# Side-chain replacements in a minibinder against a cobalamin biosynthesis protein

Target, a cobalamin biosynthesis protein or one domain of it: MTTWDLVGMQHHILLCNGSSCMKKGAEEVTLAVRDEIEKLGLDEQIHTTRTKCNGRCKDACVVTAYPTGNWYNVPDEAAARTVVQELMQDGPKAHRVYTMQEGAIIRTEETPAIKGIAKNK

Starting minibinder, 80 residues: SKAKELLNIFRVILNQLPVQQARIERLKREGIPRSDPRWIRYRRRIRYHREVVREMIKRGIMVKEAKEVLAILERQLKQL

Predicted complex (target, then binder):
């Protein structure tokens, strides 16, 4: 059980550890993200959280970063490390499936992704 | 590309140099025992940064700046 002091945090990375992402290597992705943060000395600026499923399982492994609102389809350790390396410059465009613009999530064209089930009723 | 990767990391290294220096000075000022994992963690981090700048020099990427940073990183390692 750990309670972190988050004062000074600038970025929050959410690492999907739901069943589908775990089958696609989410543990390795999680460890790579955390190792890169440590190696770059960014632990005070970047906080990471393991989550359950984020509802985008076709994008496994799912990694999101706020406040940018970027959602990533992260296929491997190298892509995971790139997210960290570029996060201080608004994050990479590679593997990005969504970003936040004017308070709303929009699709990006850099990484085509399945739209998914419509939420309207 | 490898060059884009190295430059992305280099920007972080540059911003972290004074921060890492302050961390080293705090370790010593507060008398943190050598058994504390921060000693090993800081050396590992600085060695990684050194590897990045050495690779930049080898590839001819921002060589003057990379050499200046290399000298700073070597001085930081000597303090640990």
């Amino acid at each position: 059980m750990t309670t972190w002091d988050l004062v000074g945090m600038q970025h929050h990375i959410l690492l999907c550890n739901g069943s589908s992402c775990m089958k696609k290597g989410a543990e390795e992705v999680t460890l790579a993200v955390r190792d890169e943060i440590e190696k770059l000395g960014l632990d005070e600026q970047i906080h990471t959280t393991r989550t359950k499923c984020n509802g985008r399982c076709k994008d496994a492994c799912v990694v999101t970063a706020y406040p940018t609102g970027n959602w990533y389809n992260v296929p491997d350790e190298a892509a995971a490390r790139t997210v960290v390396q570029e996060l201080m410059q608004d994050g990479p465009k590679a593997h990005r499936v969504y970003t936040m613009q004017e308070g709303a999530i929009i699709r990006t064209e850099e990484t085509p992704a399945i739209k998914g089930i419509a939420k309207n009723k | 590309s490898k060059a884009k990767e190295l430059l992305n990391i280099f920007r972080v290294i540059l911003n972290q140099l004074p921060v890492q220096q302050a961390r080293i000075e705090r370790l010593k000022r507060e008398g943190i025992p050598r058994s504390d994992p921060r000693w090993i963690r800081y050396r590992r981090r600085i060695r990684y940064h050194r590897e990045v700048v050495r690779e930049m020099i080898k590839r001819g990427i921002m060589v003057k700046e990379a050499k200046e940073v290399l000298a700073i990183l070597e001085r930081q390692l000597k303090q640990l």

The site spans two target helices and their adjoining loops. Hydrophobic L40 and L42 lie among charged E36, E38, K39 and E44, with polar Q85 and Q89 alongside. At the start, binder helix 1 rests against these leucines and glutamines and reaches E44, while helix 2 meets the stretch around target E38 and K39.

All structures and outcomes here are computed, and none is measured in a lab.

## K2R, N15I and H49F

With K2R, N15I and H49F, the variant is a better predicted binder than the start and becomes the working design. On helix 2, H49 hydrogen-bonds to the backbone of target K39, whereas F49 lies against target L40, a natural partner for a nonpolar ring. On helix 1, I15 grazes target Q45 and M88, and unchanged Q16 gains contacts along target L40 to L42. Position 2 stays clear of the interface. Added hydrophobic contact may help, but no replacement can be credited alone.

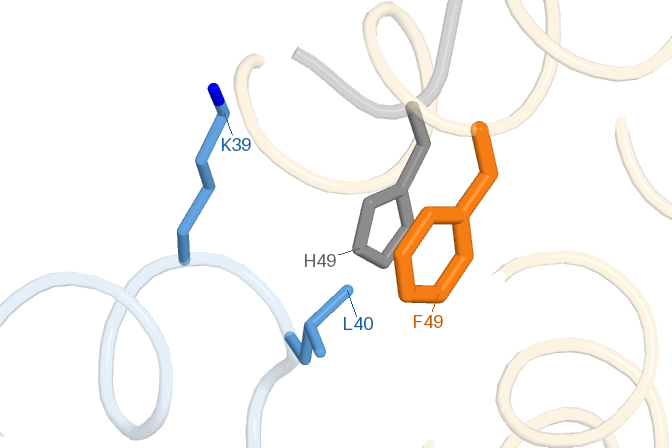
H49F beside target K39 and L40, with the old side chain gray, the new one orange and target residues blue. Throughout, dashed lines are the polar contacts of just the one model drawn; the text counts only contacts that most of the models share.

## R41K

R41K gives an about equally good predicted binder, so the working design stands. On helix 2, arginine only brushes target E38, and lysine brushes E38 and D43, exchanging one marginal contact for another.

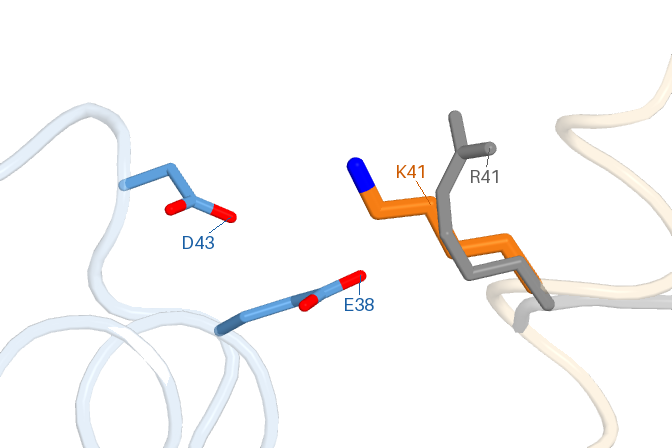
R41K with target E38 and D43.

## R45N and K78R

Together, R45N and K78R make a better predicted binder, and both carry forward. On helix 2, R45 hydrogen-bonds to the target backbone at E38; N45 keeps that bond and also reaches the K39 backbone. Binder R41 gains a salt bridge to target E44, and binder R23 a hydrogen bond to target Q45, although some helix 1 contacts disappear. Position 78, on helix 3, has no lasting contact, so the compact asparagine is the likelier cause, though it is not tested alone.

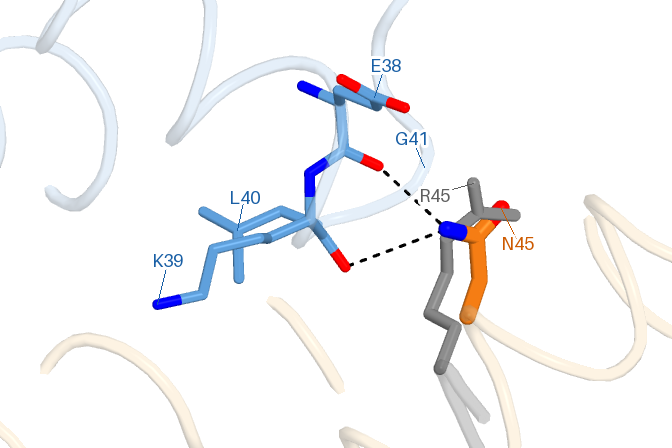
R45N with target E38, K39, L40 and G41.

## R11L, V12I and F49Y

The variant carrying R11L, V12I and F49Y is a poorer predicted binder and is set aside. L11 still touches target Q89, I12 shifts from target L40 to L42, and Y49 adds a hydrogen bond to the target L40 backbone. Binder R23 loses its bond to target Q45. The cause is unresolved, but a new hydrogen bond evidently does not guarantee a gain.

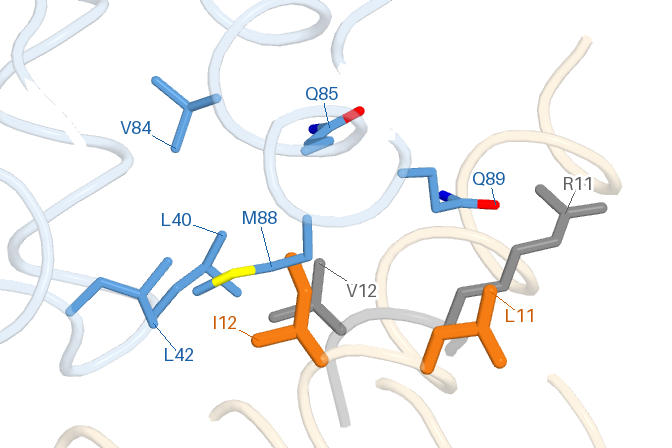
V12I and R11L with target L40, L42, Q85 and Q89.

## K4E and E5R

K4E with E5R leaves predicted binding about level, and neither is kept. Early in helix 1, neither K4 nor E4 holds on to the target. R5 removes a like-charge approach to target E36 but gives up the hydrogen bond from E5 to target Q85, effects that may cancel.

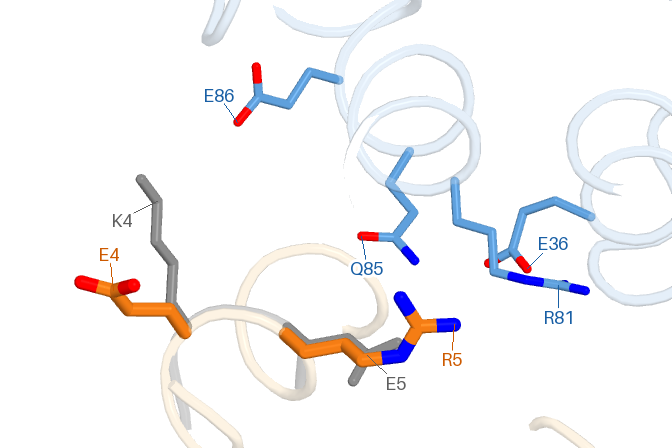
E5R and K4E with target E36, R81, Q85 and E86.

## N8L and Y48W

N8L and Y48W yield a much poorer predicted binder and are dropped. On helix 1, leucine stays against target Q85 and E86 but cannot form asparagine's hydrogen bond to E86, though its backbone bonds to target Q89. On helix 2, W48 touches target K39 and L40 just as Y48 does. Lost polarity or added bulk could be responsible; the contacts alone do not explain so large a decline.

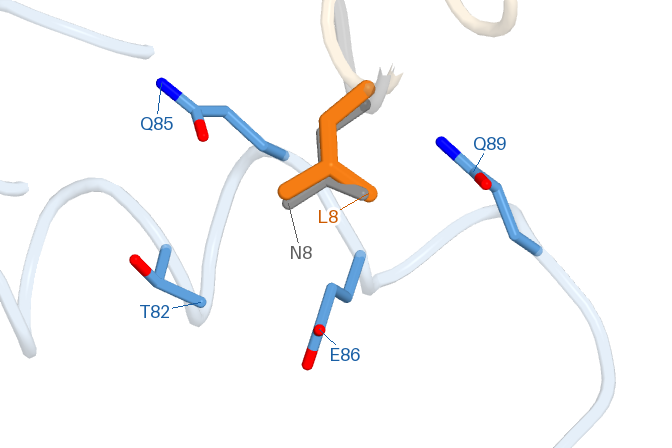
N8L with target T82, Q85, E86 and Q89.

## N8R, R23I and Y42F

Combining N8R, R23I and Y42F produces a poorer predicted binder, which is not retained. R8 gains a salt bridge to target E86 and hydrogen bonds to T82 and Q85. However, I23 on helix 1 loses arginine's links to target G41, E44 and Q45, and F42 on helix 2 lacks the hydroxyl that bonds to E44. Binder R26 takes over the E44 salt bridge from binder R41. Stripping polar partners from this acidic loop probably outweighs the gains.

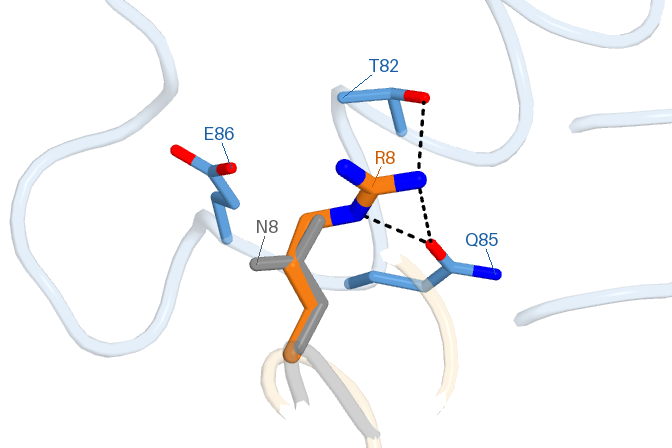
N8R with target T82, Q85 and E86.

## I9R

With I9R, the variant is neither a better nor a poorer predicted binder, and I9 stays. Arginine preserves this helix 1 contact with target Q85 and adds a salt bridge to target E36, but it also approaches target R81. Repulsion may offset attraction.

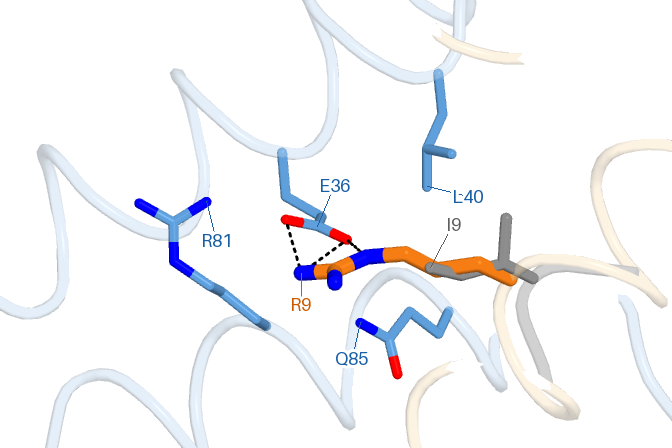
I9R with target E36, L40, R81 and Q85.

## N45K

N45K alone makes a much poorer predicted binder, so N45 remains. Lysine still lies against target G41 but loses the hydrogen bonds to the E38 and K39 backbone. Binder R23 also lets go of target Q45, and binder R41 of target E44. Since arginine and asparagine each bond to the target backbone here, that anchoring seems to matter more than positive charge.

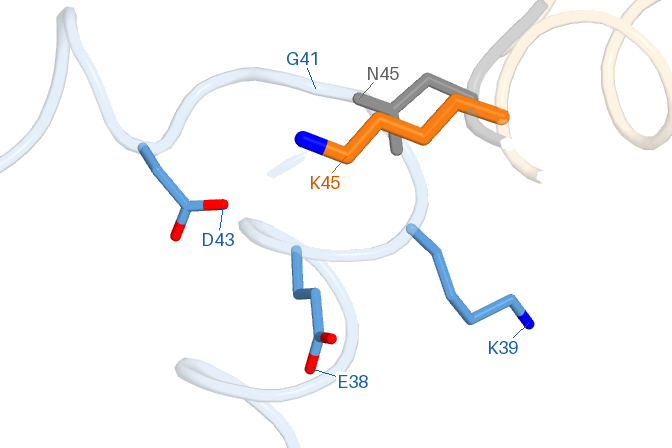
N45K with target E38, K39, G41 and D43.

## R11H, Q16Y and N45Y

R11H, Q16Y and N45Y result in a far poorer predicted binder, and none carries forward. H11 keeps the contact with target Q89. Y16 trades glutamine's hydrogen bond to target Q45 for one to target Q10 and spreads over L42, Q45 and M88. Y45 loses the backbone hydrogen bonds, as K45 does, which plausibly contributes.

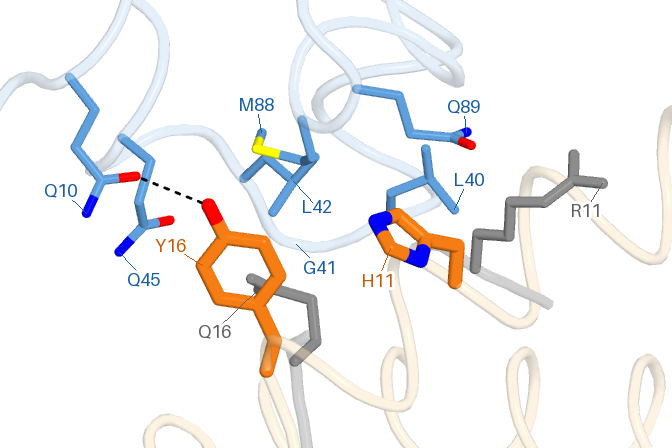
Q16Y and R11H with target Q10, L42, Q45, M88 and Q89.

## Q16Y and R26Y

Paired with R26Y, Q16Y gives a much poorer predicted binder, and the working design is unchanged. Y16 again touches more target residues without bonding to target Q45. Further along helix 1, Y26 loses only a glancing contact with target E44. Suspicion falls on Y16, although no variant isolates it.

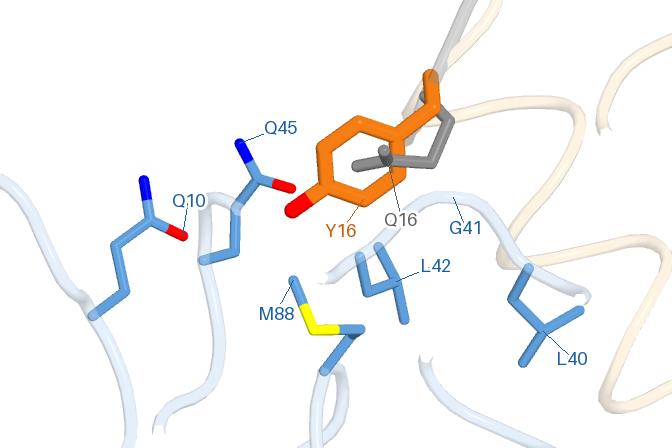
Q16Y with target L42, Q45 and M88.

## V12I

On its own, V12I gives a comparable predicted binder and is not adopted. Valine touches target L40 and Q85, while isoleucine keeps only Q85. The extra methyl group seems tolerated, suggesting that the earlier decline with V12I involves R11L, F49Y or the combination.

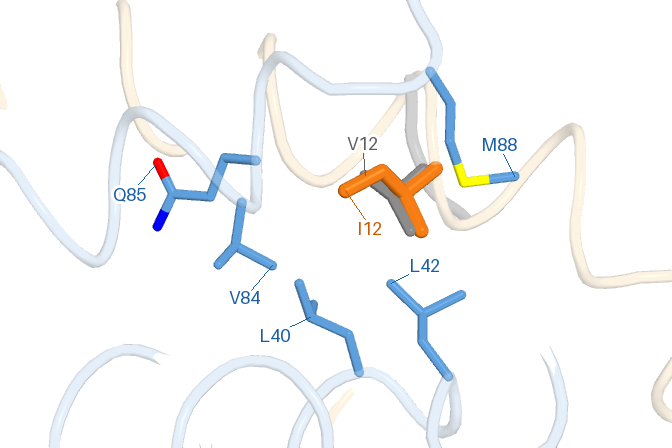
V12I with target L40, L42 and Q85.

## R41K in the N45 background

Applied to the current working design, R41K makes a better predicted binder and is kept. R41 forms a salt bridge with target E44, whereas K41 pairs with D43 as well. The same replacement is neutral before R45N and K78R, when position 41 hardly reaches the target. N45 may seat helix 2 so that lysine can engage the acidic loop, which shows why a neutral replacement can merit retesting once a neighbour changes.

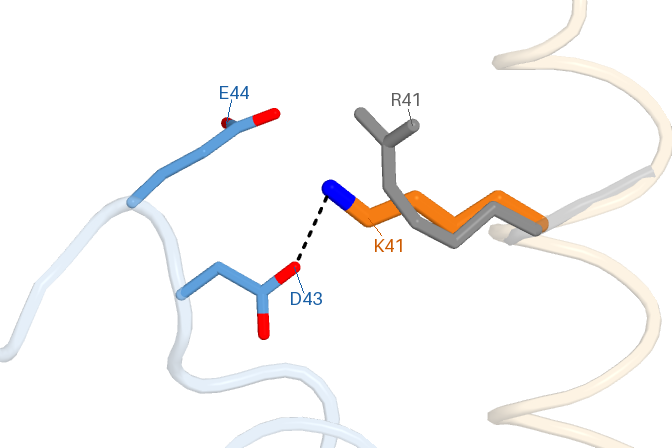
R41K with target D43 and E44.

## N8H, I9L and R11M

The variant with N8H, I9L and R11M is a far poorer predicted binder and is discarded. H8 keeps the hydrogen bonds to target E86 and Q89 but leaves Q85, while L9 and M11 touch the same residues as their predecessors. Binder K41 loses its salt bridge to target E44. These modest shifts do not readily account for the size of the drop.

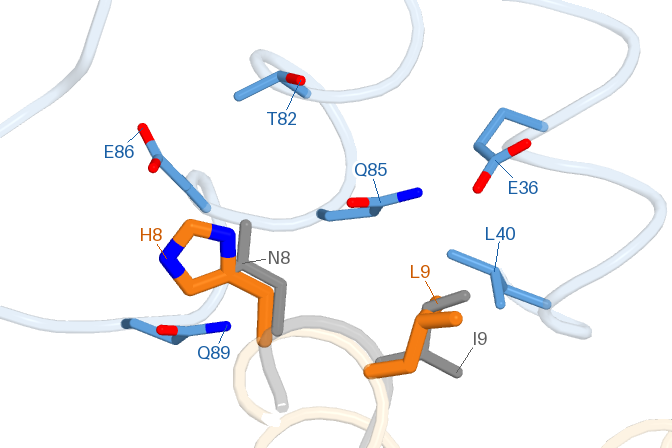
N8H and I9L with target L40, Q85, E86 and Q89.

## K4R and E5Y

K4R plus E5Y is a poorer predicted binder, so neither is retained. R4 turns a faint contact with target E86 into a salt bridge, but Y5 only skims target K39 and Q85, losing glutamate's hydrogen bond to Q85. Binder K41 again parts from target E44. These losses may outweigh the new charge pair.

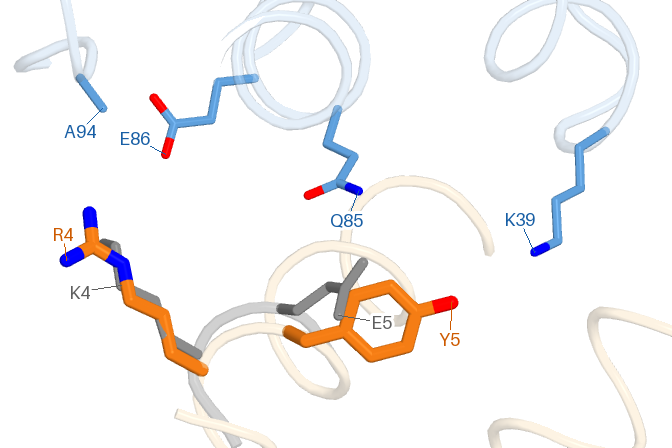
E5Y and K4R with target K39, Q85 and E86.

## I9N, Q16K and K41I

I9N, Q16K and K41I make a much poorer predicted binder and are rejected. The modelled placement is too uncertain for new contacts to be read. In the working design, I9 rests on target L40 and Q85, Q16 bonds to target Q45, and K41 pairs with target D43 and E44, so the replacements may disturb several parts of the interface at once.

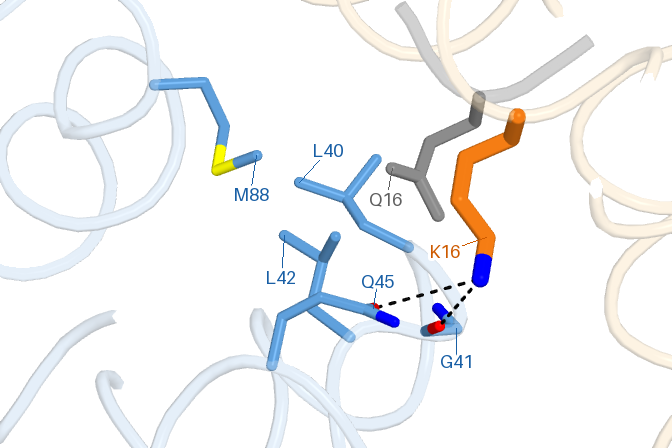
Q16K with target L42, Q45 and M88.

## The final design and what the target favors

The best design carries K2R, N15I, R41K, R45N, H49F and K78R. It is a far better predicted binder than the start, with a confidently modelled interface.

Final sequence: SRAKELLNIFRVILIQLPVQQARIERLKREGIPRSDPRWIKYRRNIRYFREVVREMIKRGIMVKEAKEVLAILERQLRQL

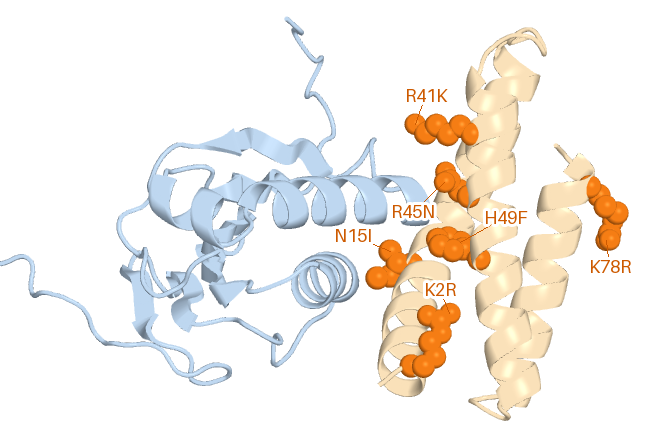
The final complex, with the target pale blue, the binder pale orange and side chains that differ from the start as orange spheres.

The predictions favor a hydrophobic centre, with binder I9, V12 and F49 against target L40, binder I15 on target M88, and binder Y48 along target K39.

Around it, they favor well-placed polar groups. Binder position 45 suits a side chain that hydrogen-bonds to the target backbone near E38, as asparagine does. The target's D43, E44 and Q45 are best served by positive K41 and R23 and hydrogen-bonding Y42 and Q16 on the binder. Binder E5 and N8 supply hydrogen bonds to target Q85 and E86.

The clearest replacement to avoid is N45K. Combined variants also argue against tyrosine at binder positions 16 and 45, and against nonpolar residues at 8, 23, 41 and 42. Extra salt bridges from early helix 1 bring no net predicted gain in the variants that carry them.